Designing a minibinder against the hydrogenase maturation peptidase HycI

The target is HycI from Thermococci: MLKDFLRGAKKVVICGIGNDVRGDDAFGVIVAEELKNRLKSDKIVILNCGEVPESYVGKIINENPTHVIFIDAVDFGGKPGEIVIADPEGTLGESFSTHKLPLKLLVGYLKQNISAKFILIGCQPKQLGLFVEMSEEVRESAEKLVEILVQELEF

The starting binder is: GPRRKLTLAEQAAYDARYRAVMKIGDKEEKLDTIIDVLLELLDGADLSDPGDKRLYPKFFHLALAVAAQ

A model of the two together, with the target as the first chain:
């Protein structure tokens, strides 16, 4: 699980991805901001990437992390709020937007520059409208994920 | 798997595609075209080979530049 992924971790970068004014698309950003409040360690770098994680490629490479965690809302056909842990170079990393690079491409570039392990933590969204509130299911999952990560990243 | 070293002709074709992409006026069309090239390279090319390895960063940096506009 996350415990196995984090074995041997010496420097972890966490990238929260999303849009905080589009309902459940705020999942990754909300988790990242809450982790910034809860974790104080020079071995953990937390980035609120918004919708442009590719703009942080230089920062990620410069940290030379052992582990990189991406956190995002992902439509994988699950129940609202359901969490999936996946390889960002797999099919779940192929999200397409006219203004946003698929995560799979960012990871492809990073792997040419650093020797980190990479994981995507996705949450199934329920509602994504502009200025729509985050659903209760996704909010509960964000809170649970923050608690899990705080516990697993105490090193 | 399907990964293989690109021929010199194939490498030259990618260099020509890079120049063609730079001439696309519409930002969204340009970025979509670059994404298609990156996906093609990631799926099909041996990115450990020195000649092929250089193509991915070349298009990736172009995608970054276009996305920042």
């Amino acid at each position: 699980m996350l415990k196995d992924f984090l074995r041997g971790a010496k420097k972890v970068v966490i990238c929260g991805i999303g849009n905080d004014v589009r309902g459940d698309d705020a999942f990754g950003v909300i988790v990242a901001e809450e982790l910034k409040n809860r974790l104080k360690s020079d071995k953990i770098v937390i980035l609120n990437c918004g919708e442009v994680p590719e703009s942080y490629v230089g920062k990620i490479i410069n940290e030379n992390p052992t582990h990189v965690i991406f956190i995002d809302a992902v439509d994988f056909g699950g129940k609202p709020g359901e969490i999936v842990i996946a390889d960002p170079e797999g099919t779940l990393g192929e999200s397409f937007s006219t203004h946003k690079l698929p995560l799979k491409l960012l990871v492809g570039y990073l792997k040419q520059n650093i020797s980190a392990k990479f994981i995507l933590i996705g949450c199934q969204p329920k509602q994504l409208g502009l200025f729509v509130e985050m659903s209760e299911e996704v909010r509960e999952s964000a809170e649970k994920l923050v608690e899990i990560l705080v516990q697993e990243l105490e090193f | 798997g399907p990964r293989r070293k690109l021929t010199l002709a194939e490498q030259a074709a990618y260099d020509a595609r890079y120049r063609a992409v730079m001439k696309i006026g519409d930002k969204e069309e340009k970025l979509d075209t670059i994404i298609d090239v990156l996906l093609e390279l990631l799926d099909g090319a041996d990115l450990s080979d020195p000649g092929d390895k250089r193509l991915y960063p070349k298009f990736f940096h172009l995608a970054l530049a276009v996305a920042a506009q």

All structures and effects on binding here are computed, so they are plausible estimates rather than measurements.

1. Swapping E to N at position 28 leaves the binder's predicted potency about the same. This position lies in binder helix 2, and neither side chain keeps a lasting contact with the target, so the lost charge presumably matters little. The starting sequence remains the working design.

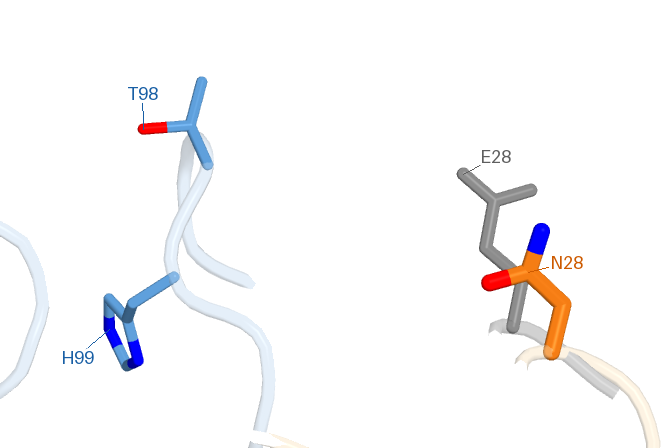
E to N at position 28, with the old side chain in gray, the new one in orange, and target T98 and H99 in blue. These views use one predicted model apiece and draw its polar contacts as dashes; the text follows the consensus of the predictions, so the two can differ.

2. When F to D at position 60 and H to Y at position 61 are applied together, predicted binding weakens sharply. In binder helix 3, F60 rests against target L106 and Y109, while H61 hydrogen-bonds to that same tyrosine. The variant cannot be placed reliably and is dropped. A carboxylate plausibly suits this hydrophobic patch poorly, but the two swaps are not separated.

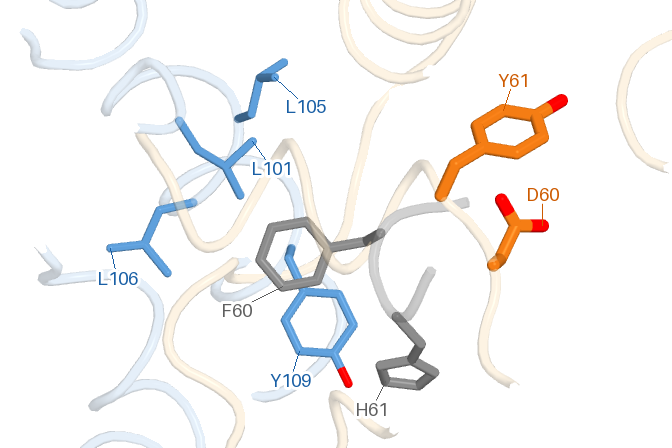
F to D at position 60 and H to Y at position 61, overlaid on the earlier design's pose, with target L101, L105, L106 and Y109.

3. The prediction for H to E at position 61 is probably no real difference in affinity. Glutamate, like histidine, lies against target Y109 and hydrogen-bonds to it, and binder F60 adds a contact with target L105. Either polar partner seems to satisfy the tyrosine. The working design keeps H61.

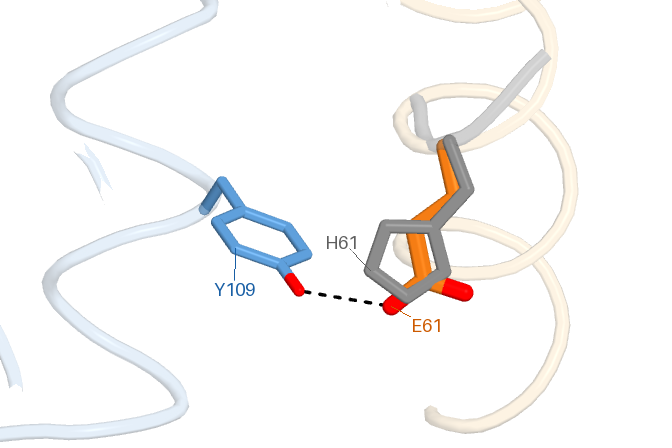
H to E at position 61, beside target Y109.

4. Following A to Y at position 63, the binder is predicted to bind more strongly. The helix 3 alanine reaches only target L101, whereas tyrosine spans L101 and E54, probably covering surface that a methyl group leaves open. Binder F60 also gains target V57, while binder P57 loses target Q112. This variant becomes the working design.

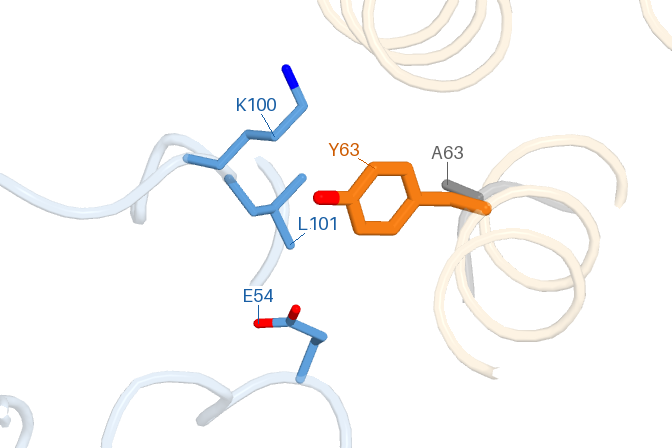
A to Y at position 63, with target E54, K100 and L101.

5. Modelling places I to K at position 35 level with the working design, which stays unchanged. The helix 2 isoleucine sits against target L101 and P102. Lysine keeps L101, trades P102 for L105 and hydrogen-bonds to the backbone of target K100. Its long aliphatic stem may stand in for isoleucine, and the added bond brings no evident net gain.

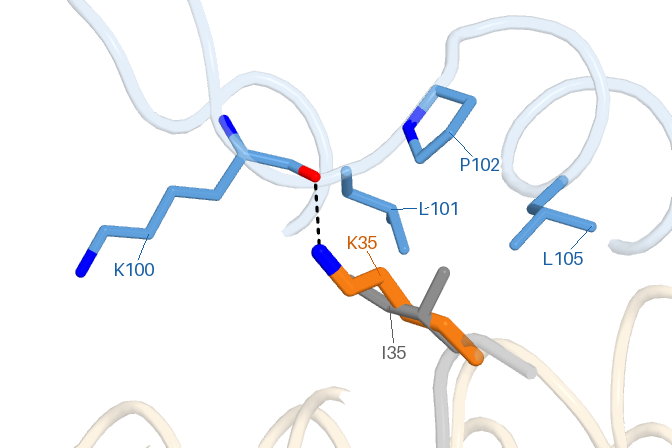
I to K at position 35, with target K100, L101, P102 and L105.

6. Swapping L to E at position 38 is predicted to render the binder less potent. Both side chains reach from helix 2 to target L105, and binder P57 regains target Q112. The loss therefore probably reflects chemistry, since a carboxylate beside leucine gives up water without gaining a polar partner. The binder keeps L38.

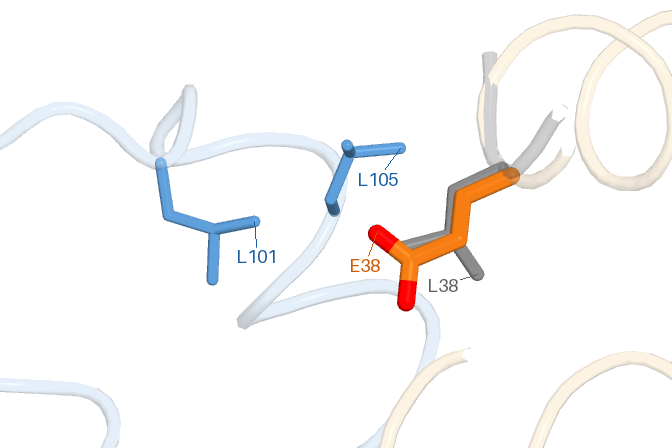
L to E at position 38, with target L101 and L105.

7. With L to I at position 39 and L to R at position 64, binding is expected to weaken greatly. Binder L39, in helix 2, leans on target K104 and L105, and binder L64, in helix 3, on target E54. Arginine might seem a natural partner for that glutamate, yet no dependable binding arrangement emerges. Neither swap can be blamed alone, and both are discarded.

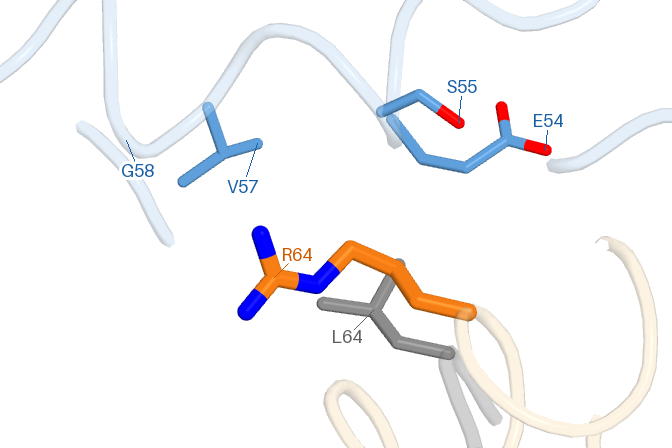
L to R at position 64, with target E54, S55, V57 and G58.

8. For Y to E at position 56, the computed verdict is a large loss in affinity. This helix 3 tyrosine hydrogen-bonds to the backbone of target L105 and lies across L105, G108 and Y109. With glutamate, the binder's placement becomes uncertain, plausibly because both the broad ring and its hydroxyl are gone. Y56 stays in the working design.

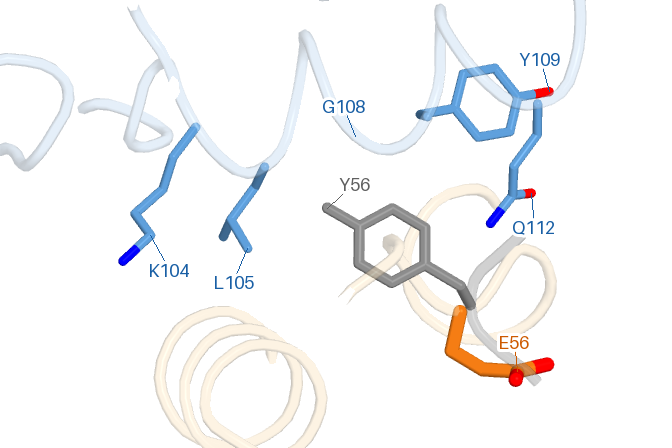
Y to E at position 56, with target K104, L105, G108, Y109 and Q112.

9. After L to F at position 42 and H to S at position 61, the modelled binder holds about as strongly as before. In helix 2, phenylalanine keeps leucine's contacts with target K104 and L105 and adds E89. The short serine loses the hydrogen bond to target Y109 and only grazes it, while binder F60 loses target V57. The swaps may cancel, or each may matter little. Neither is kept.

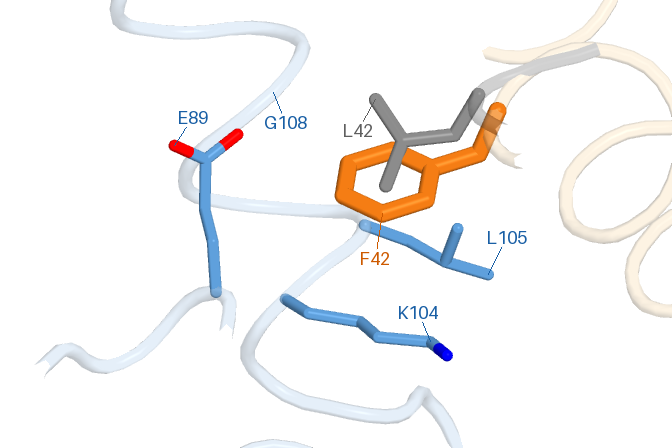
L to F at position 42, with target E89, K104, L105 and G108.

10. Prediction ranks L to H at position 42 above the working design. Leucine touches target K104 and L105, whereas histidine touches L105 and E89 and hydrogen-bonds to the latter. An imidazole ring likely suits this boundary between hydrophobic and acidic surface, offering both a flat face and a hydrogen-bond donor. H42 joins Y63 in the working design.

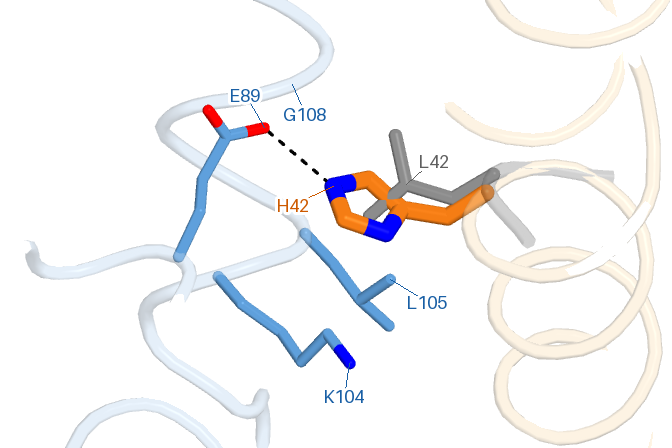
L to H at position 42, with target E89, K104, L105 and G108.

11. Together, L to V at position 39 and L to F at position 47 leave predicted potency essentially unchanged. Valine preserves the contact with target L105. In the binder's loop, phenylalanine settles against target Q112, which leucine only skims. The pair shows no net benefit despite that added contact, and it is set aside.

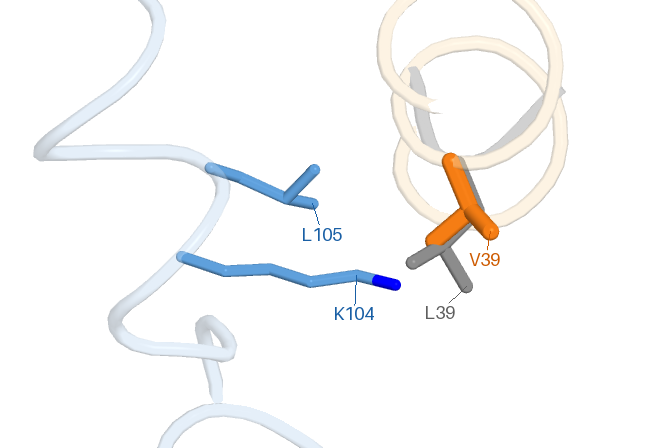
L to V at position 39, with target K104 and L105.

12. When Y to D at position 56 is applied, the hold on the target is expected to weaken severely. Tyrosine bonds to the backbone of target L105 and covers G108, Y109 and Q112, while aspartate maintains no contact at all. Both acidic replacements fare badly, suggesting that the site needs tyrosine's bulk, its hydrogen-bond donor, or both. The working design is unchanged.

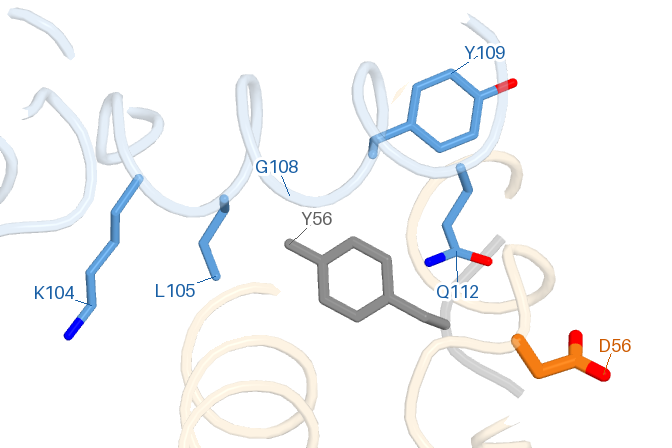
Y to D at position 56, with target K104, L105, G108, Y109 and Q112.

13. The forecast for D to N at position 43 with L to E at position 64 is a steep drop in affinity. Binder D43, in helix 2, forms a salt bridge with target K104, which neutral asparagine hardly reaches. Binder L64 rests on target E54, whereas glutamate only brushes E54 and V57. Lost attraction and new repulsion between acids could each contribute. Neither swap is carried forward.

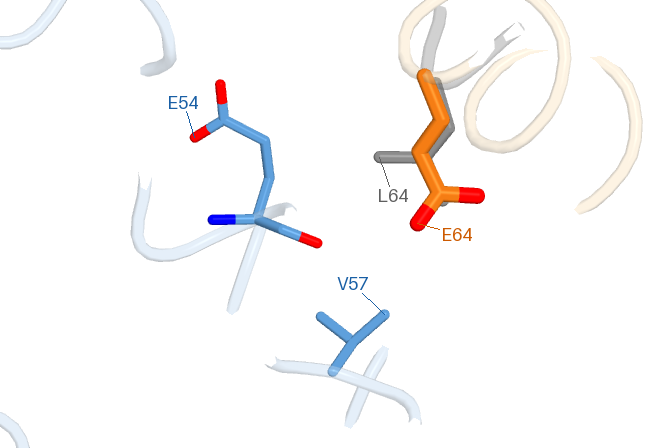
L to E at position 64, with target E54 and V57.

14. Following L to T at position 39 and D to G at position 52, the binder is predicted to bind far more strongly. Leucine sits against target L105, while threonine makes only glancing contact with K104 and L105. In helix 3, D52 has no stable target partner, but glycine's backbone hydrogen-bonds to target Q112. The backbone of binder L47 now does the same, and binder H42 bonds to the backbone of target K104. Glycine may let the neighbouring loop settle closer, although neither swap is tested alone. Both enter the working design.

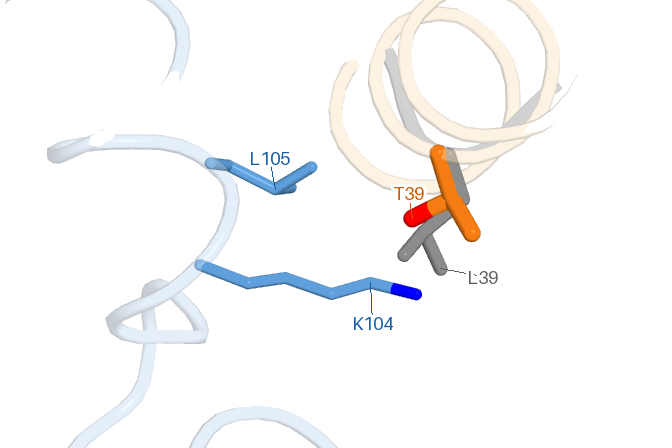
L to T at position 39, with target K104 and L105.

15. Modelling puts F to G at position 60 far below the working design. Phenylalanine nestles among target V57, L101, L106 and Y109, and glycine scarcely meets even Y109. Binder L64 picks up target V57 and Y109, but binder H61 loses its bond to Y109, and target Q112 loses its bond to binder G52 and its contact with binder Y56. Removing the ring probably leaves a cavity and loosens the helix. F60 is retained.

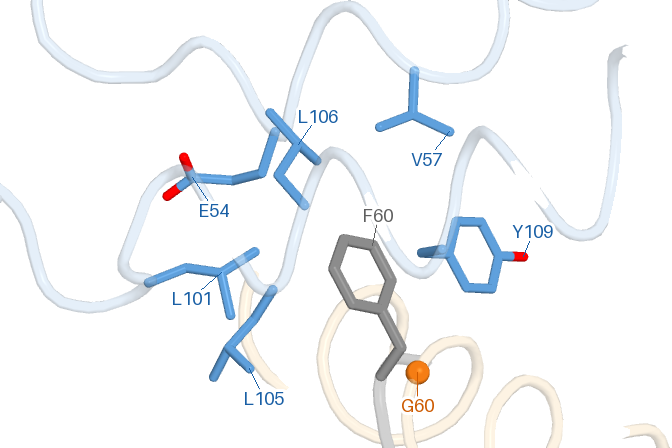
F to G at position 60, with target E54, V57, L101, L105, L106 and Y109.

16. Combining H to Q at position 42 with H to E at position 61 lowers predicted potency. Glutamine keeps the hydrogen bonds to target E89 and the K104 backbone but no longer lies against E89, and glutamate keeps the bond to target Y109. Target Q112 again loses its bond to binder G52 and its contact with binder Y56. Variant 3 points suspicion toward position 42, though in a different background. Both histidines stay.

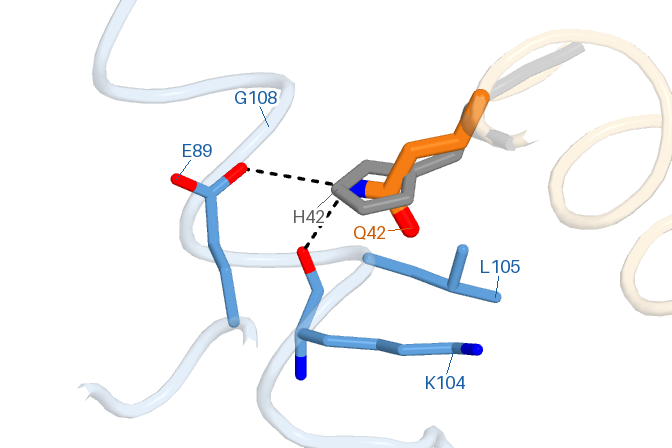
H to Q at position 42, with target E89, K104, L105 and G108.

17. With Y to R at position 63, binding is expected to weaken. Arginine still touches target L101 and adds a hydrogen bond to the backbone of target H99, but it gives up tyrosine's contact with target E54 despite their opposite charges. The ring's fit seems worth more than the new bond, and the binder keeps Y63.

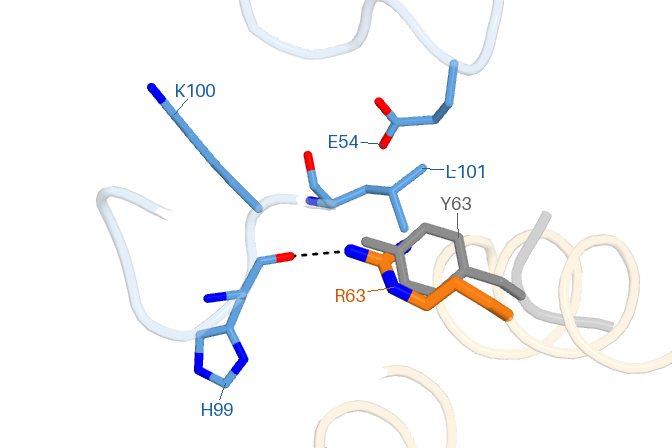
Y to R at position 63, with target E54, H99, K100 and L101.

The best design is variant 14, predicted to bind far better than the start. It carries L to T at position 39, L to H at position 42, D to G at position 52 and A to Y at position 63.

Its sequence is: GPRRKLTLAEQAAYDARYRAVMKIGDKEEKLDTIIDVLTELHDGADLSDPGGKRLYPKFFHLYLAVAAQ

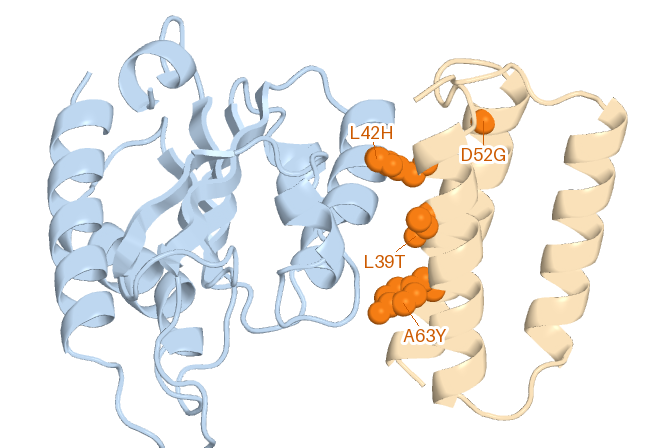
The whole final complex, with the target in pale blue, the binder in pale orange and the side chains that differ from the start as orange spheres.

For this target, the predictions favor three aromatic residues on binder helix 3. Y56 covers target G108, Y109 and Q112 and bonds to the L105 backbone, F60 fills the patch formed by target V57, L101, L106 and Y109, and Y63 spans target E54 and L101. Binder L38 and L64 add nonpolar contacts with target L105 and E54, respectively.

Around that core, the favored design has well-placed polar groups: binder H42 at target E89, binder D43 at target K104, and the backbones of binder L47 and G52 at target Q112. Binder T39 and G52 are supported only as a pair. There is some latitude at binder position 35, which accepts lysine, and position 61, which accepts glutamate as a single swap.

The predictions argue against acids at binder positions 38 and 56, loss of the ring at 60, and arginine at 63. Charge at 60 or 64, glutamine at 42 and loss of the acid at 43 also look risky, though each appears only alongside another swap.